Designing an antibody Fv against a bacterial DUF4926 protein

The target is a bacterial DUF4926 domain-containing protein, or possibly one domain of it.

Target sequence: MAAYRELDTVVLRHDIPAAGLKVGDLGAVVHVYAPEAVEVEFVTASGRTQALLTLPVGDVRPVRDNDLLAVRSTAPVQGAA

Starting Fv: VH: EVQLLESGGDLIQPGGSLRLSCAASGVTLSSNPMSWVRQAPGKGLEWVSIIYVKGKIAYADSVKGRFTISRDNSKNTLYLQMHSLRAEDTAVYYCARISQTYGLDVWGKGTTVTVSS VL: DIVMTQSPSFLSASVGDRVTITCRASQGIKNMLAWYQQKPGKAPKLLIQAASTLHSGVPSRFSGSGSGTEFTLTISSLQPEDFATYYCQQAFSYPRTFGQGTKVEIK

Computed backbone of the complex, before any changes:
Amino acid sequence: MAAYRELDTVVLRHDIPAAGLKVGDLGAVVHVYAPEAVEVEFVTASGRTQALLTLPVGDVRPVRDNDLLAVRSTAPVQGAA
Amino acid sequence: EVQLLESGGDLIQPGGSLRLSCAASGVTLSSNPMSWVRQAPGKGLEWVSIIYVKGKIAYADSVKGRFTISRDNSKNTLYLQMHSLRAEDTAVYYCARISQTYGLDVWGKGTTVTVSS
Amino acid sequence: DIVMTQSPSFLSASVGDRVTITCRASQGIKNMLAWYQQKPGKAPKLLIQAASTLHSGVPSRFSGSGSGTEFTLTISSLQPEDFATYYCQQAFSYPRTFGQGTKVEIK
């Protein structure tokens, strides 16, 4: 089981549609609820917080040496649209 | 024994400013995420702000741009600076510690802010 | 924002009764749910965290269950000191949100 620390970069393993997040999205650990969960901030490229979530450690993985970054644009945020 | 003690609540006119303080003992604020939560008279609880150990901050939309959370590690004290106060900011304000299992496990006694003409 | 809905909003019960309070989340929050007790003029006190983990010093008559969107707080035998307002709170996402509260009063 991976041991996470604050400021670690993690990769989302499952979609979270309510937050506009998809598998592969990167986040930063802002807090560790050891041993079972981390709190993760997902930011857009401009620095706006997309989501700040408490996730079980199984919902994320560490970055790998062979991960290549790509840009994914989110849909514009619409209320019930 | 962990204790949190808020102060700085007052009666103030709309548009005014206040600074709330939360003095901690038995816990080091720089090692724990800390939050402000408020409760309007006769109403439920509303999260206001959080500051994390490494200094990341978040606010409720209703207070963004008007409230600033901060801490002074040398005084082991958390602050909430409030500007442009409105009637809807009237509440008891609590500081609270976030536990390792997500709950708010230590709460202060609260300090009352009344915004009235 | 995740809306937390408690049921019932008000409950009248006698000492010794088994009391059940329900909390429903508008979307899945896994087990990231806390329960608080609040007496008039006092700060809330944590009872249950992570849906079912009893906080230190809380009597064993309190228990919590549920995951996903449905959660329950149970008091197995109500005591005089348990008459209070109870709140659930999701700890899955920001903003953290609370249920509207359930007031438990003496019948």

The site consists mainly of strands, including target V30 to Y33, E39, E41 and L52 to P56, with D59 in a helix and E6 in a loop. Numbering is sequential along each chain, and binder residues are marked heavy or light. All structures and binding effects described here are computed, not measured. Each variant is built on, and compared with, the best design so far.

1. Problem: What does heavy Y52I + heavy K56R + light Y94R do to the starting design? Solution: Computed binding goes down, and the variant has no reliable pose. Originally, heavy Y52 hydrogen-bonds to target E39, heavy K56 forms a salt bridge with target E41, and light Y94 lies against target L52. Losing the aromatic rings may matter, but no single change can be blamed.

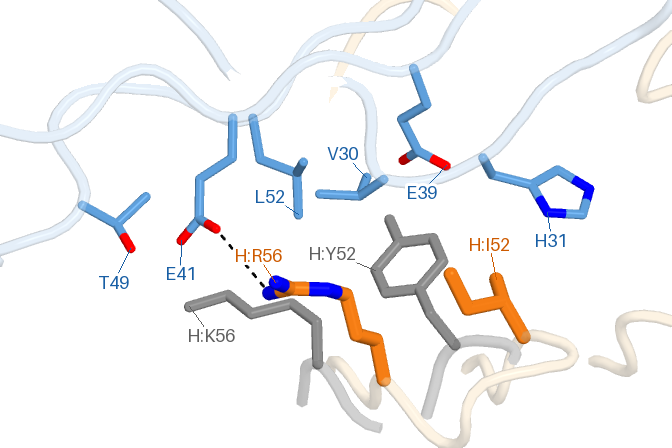
Heavy Y52I + heavy K56R near target V30, E39 and E41, with old side chains gray, new ones orange and target residues blue. Throughout, dashed lines are the polar contacts of just the one model drawn; the description keeps to bonds found in a majority of the models.

2. Problem: How does heavy Y102I + light M32F + light F92Y fare? Solution: The combination is predicted to be beneficial and is carried forward. In CDR-H3, heavy I102 keeps the contact with target Y33 but gives up A37 and T54. Light F32 in CDR-L1 now covers target A37 as well as T54, L55 and P56. Light Y92 in CDR-L3 keeps its backbone hydrogen bond with target T54 and adds contact with L53. Better nonpolar packing may explain the gain, though the credit cannot be divided.

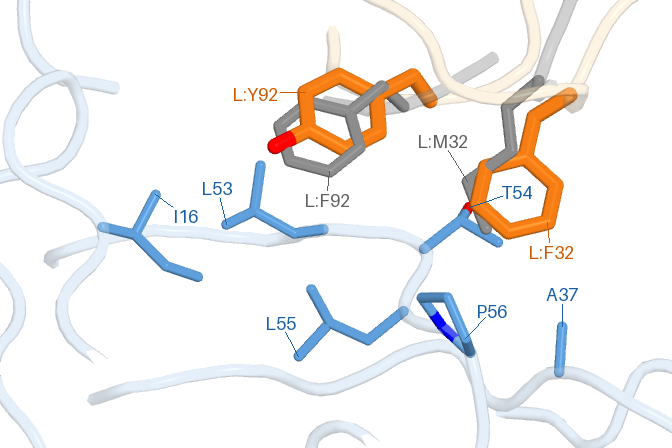
Light M32F + light F92Y beside target A37 and L53 to P56.

3. Problem: What happens with heavy I102K? Solution: Computed binding drops sharply, and the complex cannot be modelled with confidence. Isoleucine rests against target Y33, and lysine probably brings a charge where burying one is costly.

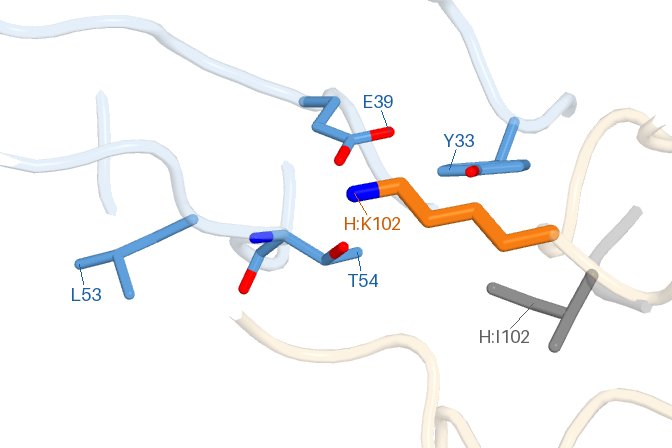
Heavy I102K overlaid on the earlier pose, near target Y33, E39 and T54.

4. Problem: What about heavy I102R? Solution: This is also predicted to be strongly deleterious, with no dependable pose. Along with the lysine result, it suggests that the space beside target Y33 is unsuited to long, positively charged side chains.

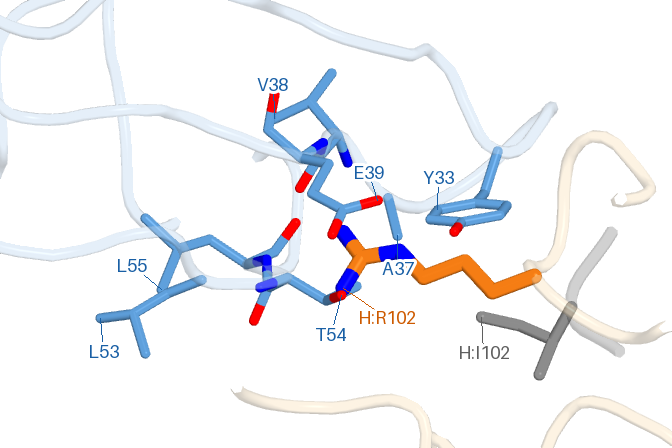
Heavy I102R overlaid on the earlier pose, near target Y33, E39 and T54.

5. Problem: What is the effect of light F32G? Solution: Computed binding goes far down, and the pose becomes uncertain. Glycine has no side chain to replace the ring covering target A37, T54, L55 and P56, so this largely nonpolar patch probably goes unfilled.

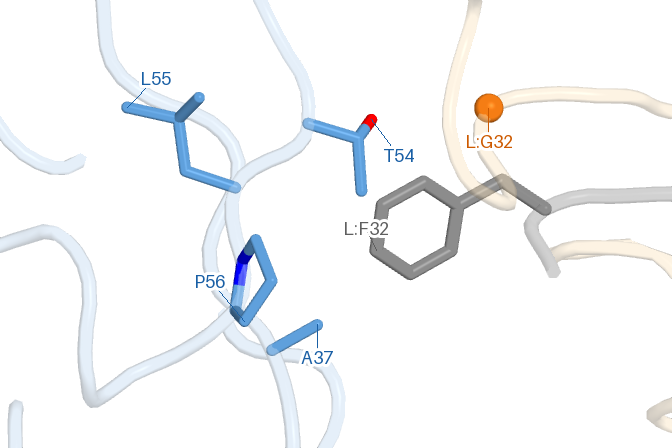
Light F32G beside target A37, T54, L55 and P56.

6. Problem: How does light R96L compare? Solution: It is predicted to be highly deleterious, and no convincing pose emerges. The CDR-L3 arginine forms a salt bridge with target E39. Leucine cannot, which may leave that carboxylate in the interface without a countercharge.

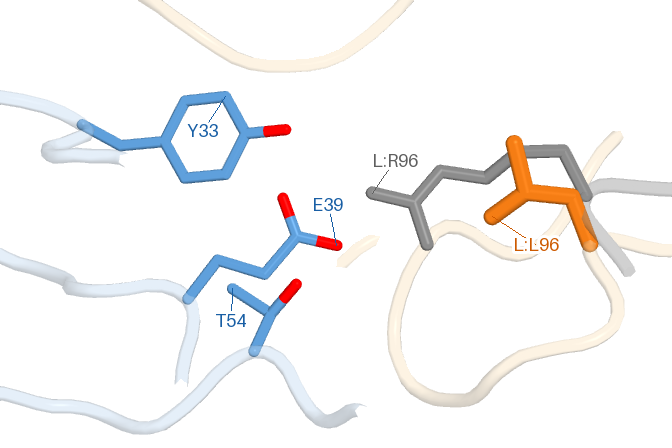
Light R96L near target Y33, E39 and T54.

7. Problem: What follows from heavy Y52E + heavy K56W + heavy S99A? Solution: Computed binding goes down, and the Fv docks differently. Heavy position 52 leaves target V30, H31 and E39 for T54. Heavy position 56 trades target E41 and T49 for Y33, E36, A37 and T54, while heavy position 99 loses its faint contact. Repulsion between the new glutamate and target E39 could drive the shift, but the changes are not separated.

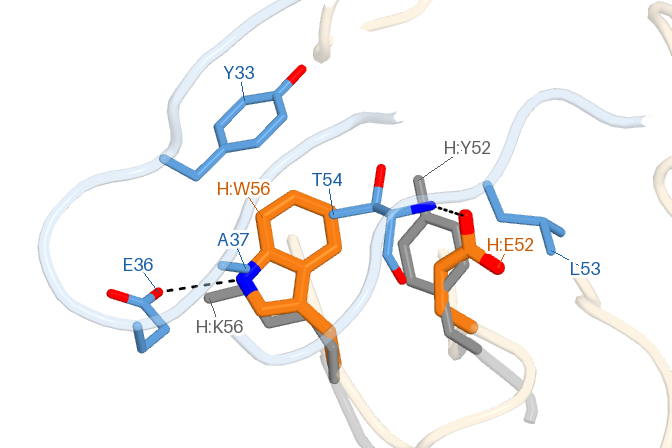
Heavy K56W + heavy Y52E near target Y33, E36 and T54, with the old binder overlaid on the new pose.

8. Problem: What does light F32Y do? Solution: Computed binding falls steeply, leaving no trustworthy pose. Tyrosine adds only a hydroxyl to the ring, so the fit against target A37 and T54 to P56 may offer that group neither room nor a partner.

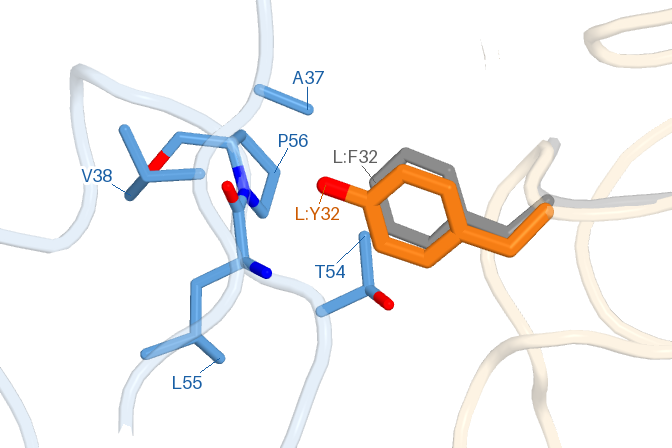
Light F32Y overlaid on the earlier pose, beside target A37 and T54 to P56.

9. Problem: What is the result of heavy P33N? Solution: Computed binding goes up, and the change is kept. In CDR-H1, proline simply rests against target H31, whereas asparagine hydrogen-bonds to it. The amide appears to suit the polar histidine ring better.

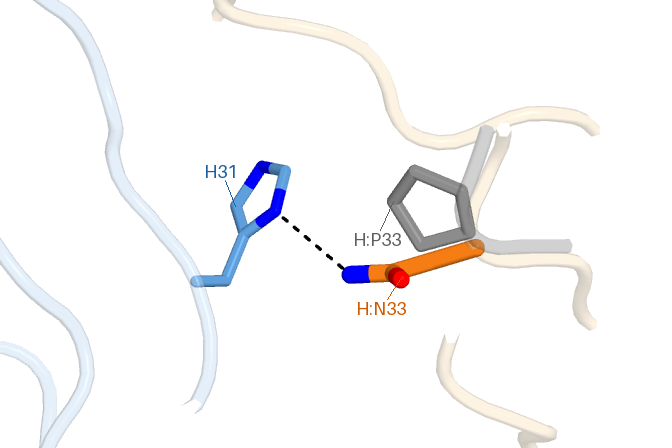
Heavy P33N beside target H31.

10. Problem: How does heavy N33S + heavy I102T + light A91I fare? Solution: The set is predicted to be strongly deleterious. Yet heavy S33 still hydrogen-bonds to target H31, heavy T102 still meets target Y33, and light I91 retains the backbone hydrogen bond to target T54. The contacts do not explain the loss or single out a cause.

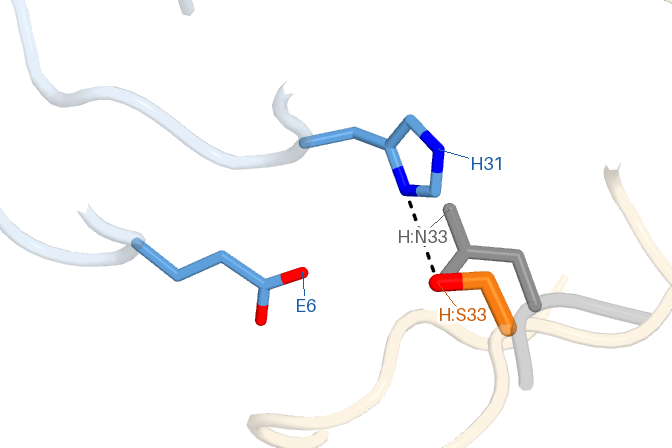
Heavy N33S, with target E6 and H31.

11. Problem: What happens with light Y92H? Solution: Computed binding goes down. Histidine keeps the backbone pairing with target T54 and adds a hydrogen bond there, but loses tyrosine's contact with target L53. Covering that leucine seems to be worth more than the extra polar contact.

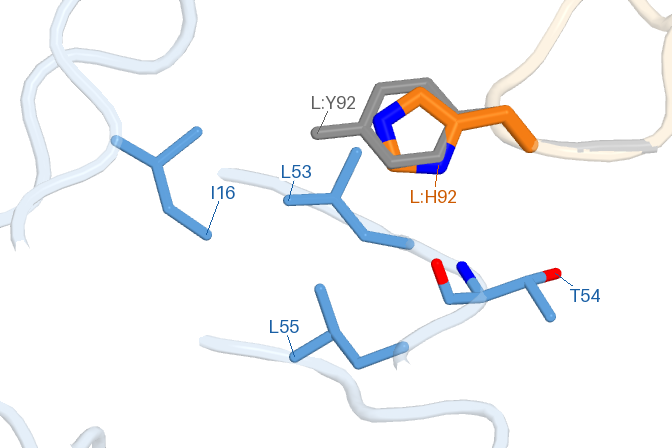
Light Y92H near target I16, L53 and T54.

12. Problem: What is the effect of light K30Y? Solution: The change is predicted to be beneficial and joins the best design so far. This CDR-L1 position still contacts target P56, while its salt bridge with target D59 becomes a hydrogen bond. Aromatic rings pack well against proline, which may outweigh the lost charge pair. Elsewhere, heavy K56 gains contact with target L52, and heavy Q100 settles against target A34.

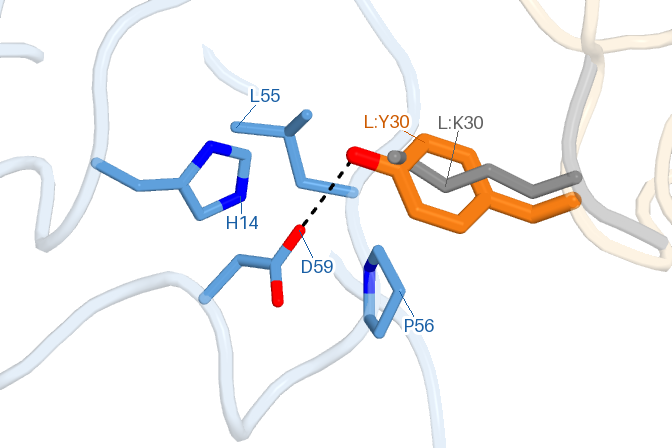
Light K30Y beside target P56 and D59.

13. Problem: How does heavy K56V compare? Solution: It is predicted to be neutral and is not adopted. The CDR-H2 lysine bridges to target E41, hydrogen-bonds to T49 and touches L52, whereas valine lies against target V30. A nonpolar contact can apparently stand in for the polar ones here.

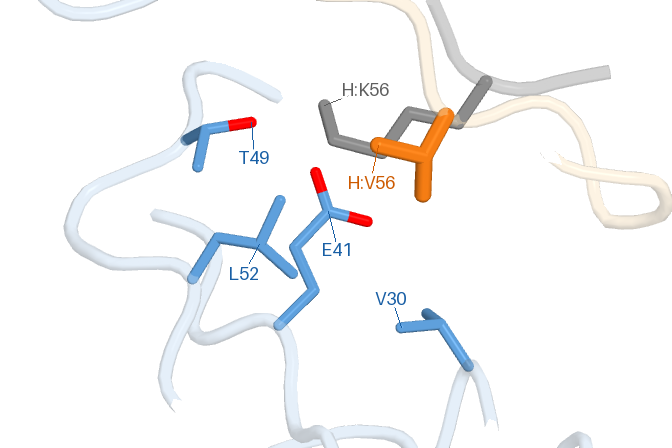
Heavy K56V near target V30, E41, T49 and L52.

14. Problem: What does heavy N33G + light F32H + light R96Q do? Solution: Computed binding goes down by a large margin. Heavy G33 loses target H31. Light H32 hydrogen-bonds to the backbone of target T54 but no longer covers A37 or P56. Light Q96 only grazes target E39, without arginine's salt bridge or its hydrogen bond to target Y33. Any of these losses could contribute.

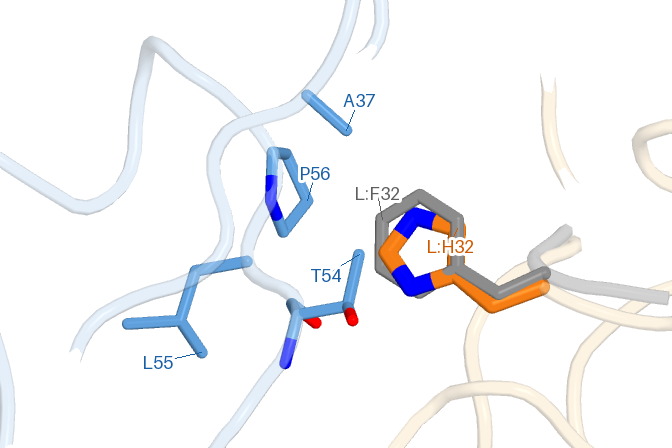
Light F32H beside target A37, T54, L55 and P56.

15. Problem: What comes of heavy Y52W? Solution: Computed binding is essentially unchanged, so tyrosine stays. Tryptophan likewise sits against target V30, E39 and L52 and hydrogen-bonds to E39. Either aromatic ring with a hydrogen-bond donor seems to serve in this part of CDR-H2.

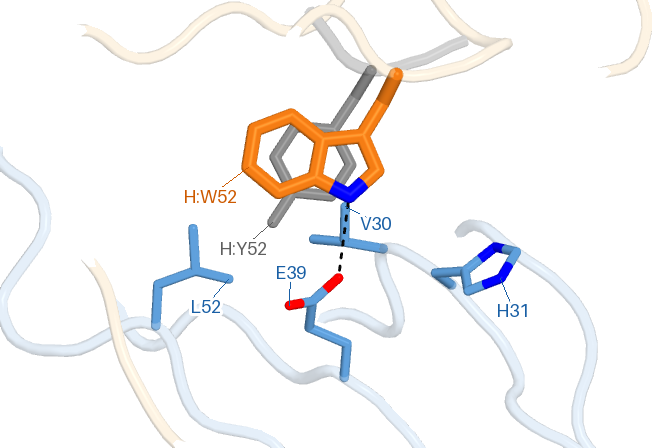
Heavy Y52W among target V30, H31, E39 and L52.

16. Problem: What about heavy V53K? Solution: The change is predicted to be neutral and is left out. Valine scarcely reaches target E6, while lysine forms a salt bridge with it. The gain may be offset elsewhere, as heavy K56, S99 and Q100 lose contacts with target L52, H31 and A34, respectively.

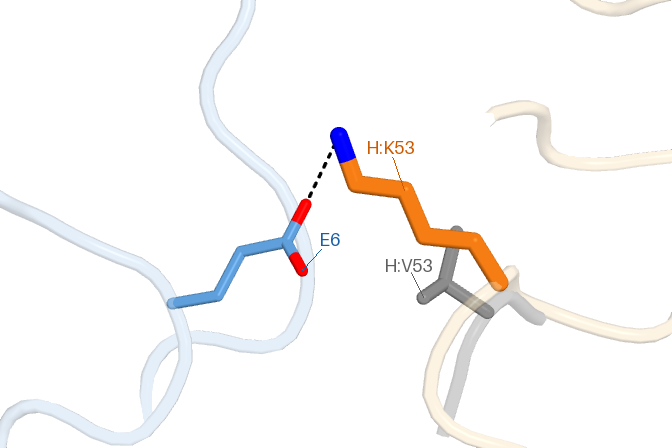
Heavy V53K beside target E6.

17. Problem: How does light Y30T fare? Solution: Computed binding drops a long way. Threonine makes only glancing contact with target P56 and loses the hydrogen bond to D59, and light R96 loses its bond to target Y33. Reach probably matters, since both lysine and tyrosine span target P56 and D59.

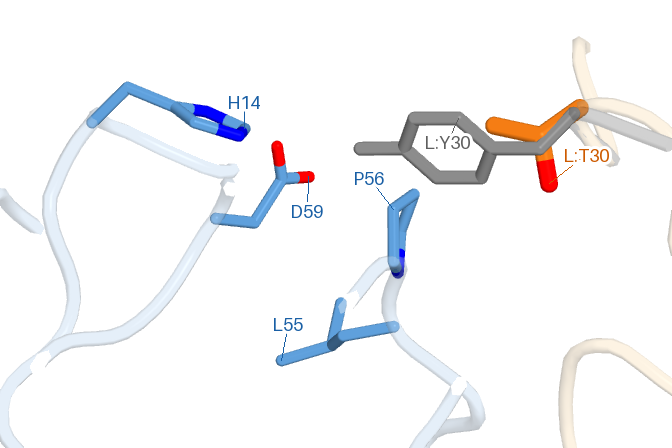
Light Y30T beside target P56 and D59.

18. Problem: What is the result of heavy K56G? Solution: It is predicted to be deleterious. Contacts with target E41, T49 and L52 disappear, and nothing replaces them. Given that valine is tolerated, the cost probably reflects the missing side chain or a more flexible loop rather than charge alone.

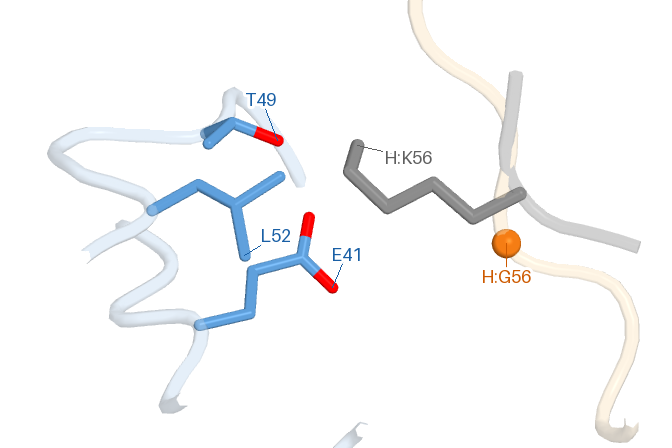
Heavy K56G near target E41, T49 and L52.

The best design overall is variant 12, which carries heavy P33N + heavy Y102I + light K30Y + light M32F + light F92Y. Its computed binding is far better than the starting design's, and its interface is modelled with confidence.

Final Fv: VH: EVQLLESGGDLIQPGGSLRLSCAASGVTLSSNNMSWVRQAPGKGLEWVSIIYVKGKIAYADSVKGRFTISRDNSKNTLYLQMHSLRAEDTAVYYCARISQTIGLDVWGKGTTVTVSS VL: DIVMTQSPSFLSASVGDRVTITCRASQGIYNFLAWYQQKPGKAPKLLIQAASTLHSGVPSRFSGSGSGTEFTLTISSLQPEDFATYYCQQAYSYPRTFGQGTKVEIK

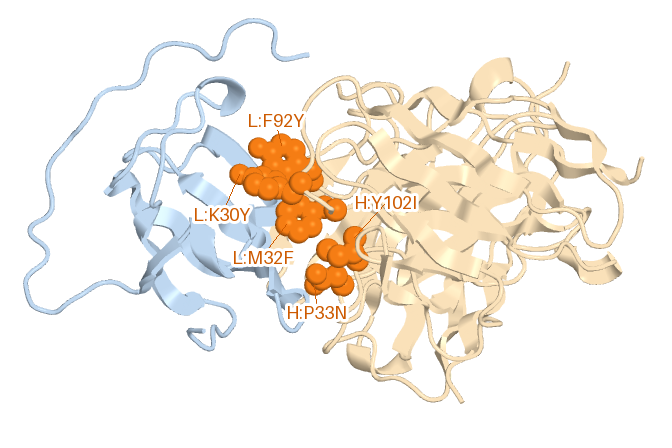
The final complex, with the target pale blue, the binder pale orange and side chains that differ from the start as orange spheres.

For this target, the predictions favor aromatic cover along L53 to P56. Light position 32 calls for phenylalanine, and even tyrosine is a poor substitute. Tyrosine suits light position 30, reaching target P56 and D59, and light position 92, beside target L53. Light A91 and Y92 also hold target T54 through their backbones.

The predictions also favor specific polar partners: light R96 for target E39, tyrosine or tryptophan at heavy position 52 for the same glutamate, and heavy N33 for target H31. Heavy position 102 does well with isoleucine against target Y33, while heavy position 56 accepts lysine or valine.

Changes to avoid are lysine or arginine at heavy position 102, glycine at light position 32 or heavy position 56, threonine at light position 30, histidine at light position 92, and loss of light R96. An extra salt bridge or hydrogen bond does not by itself ensure better computed binding.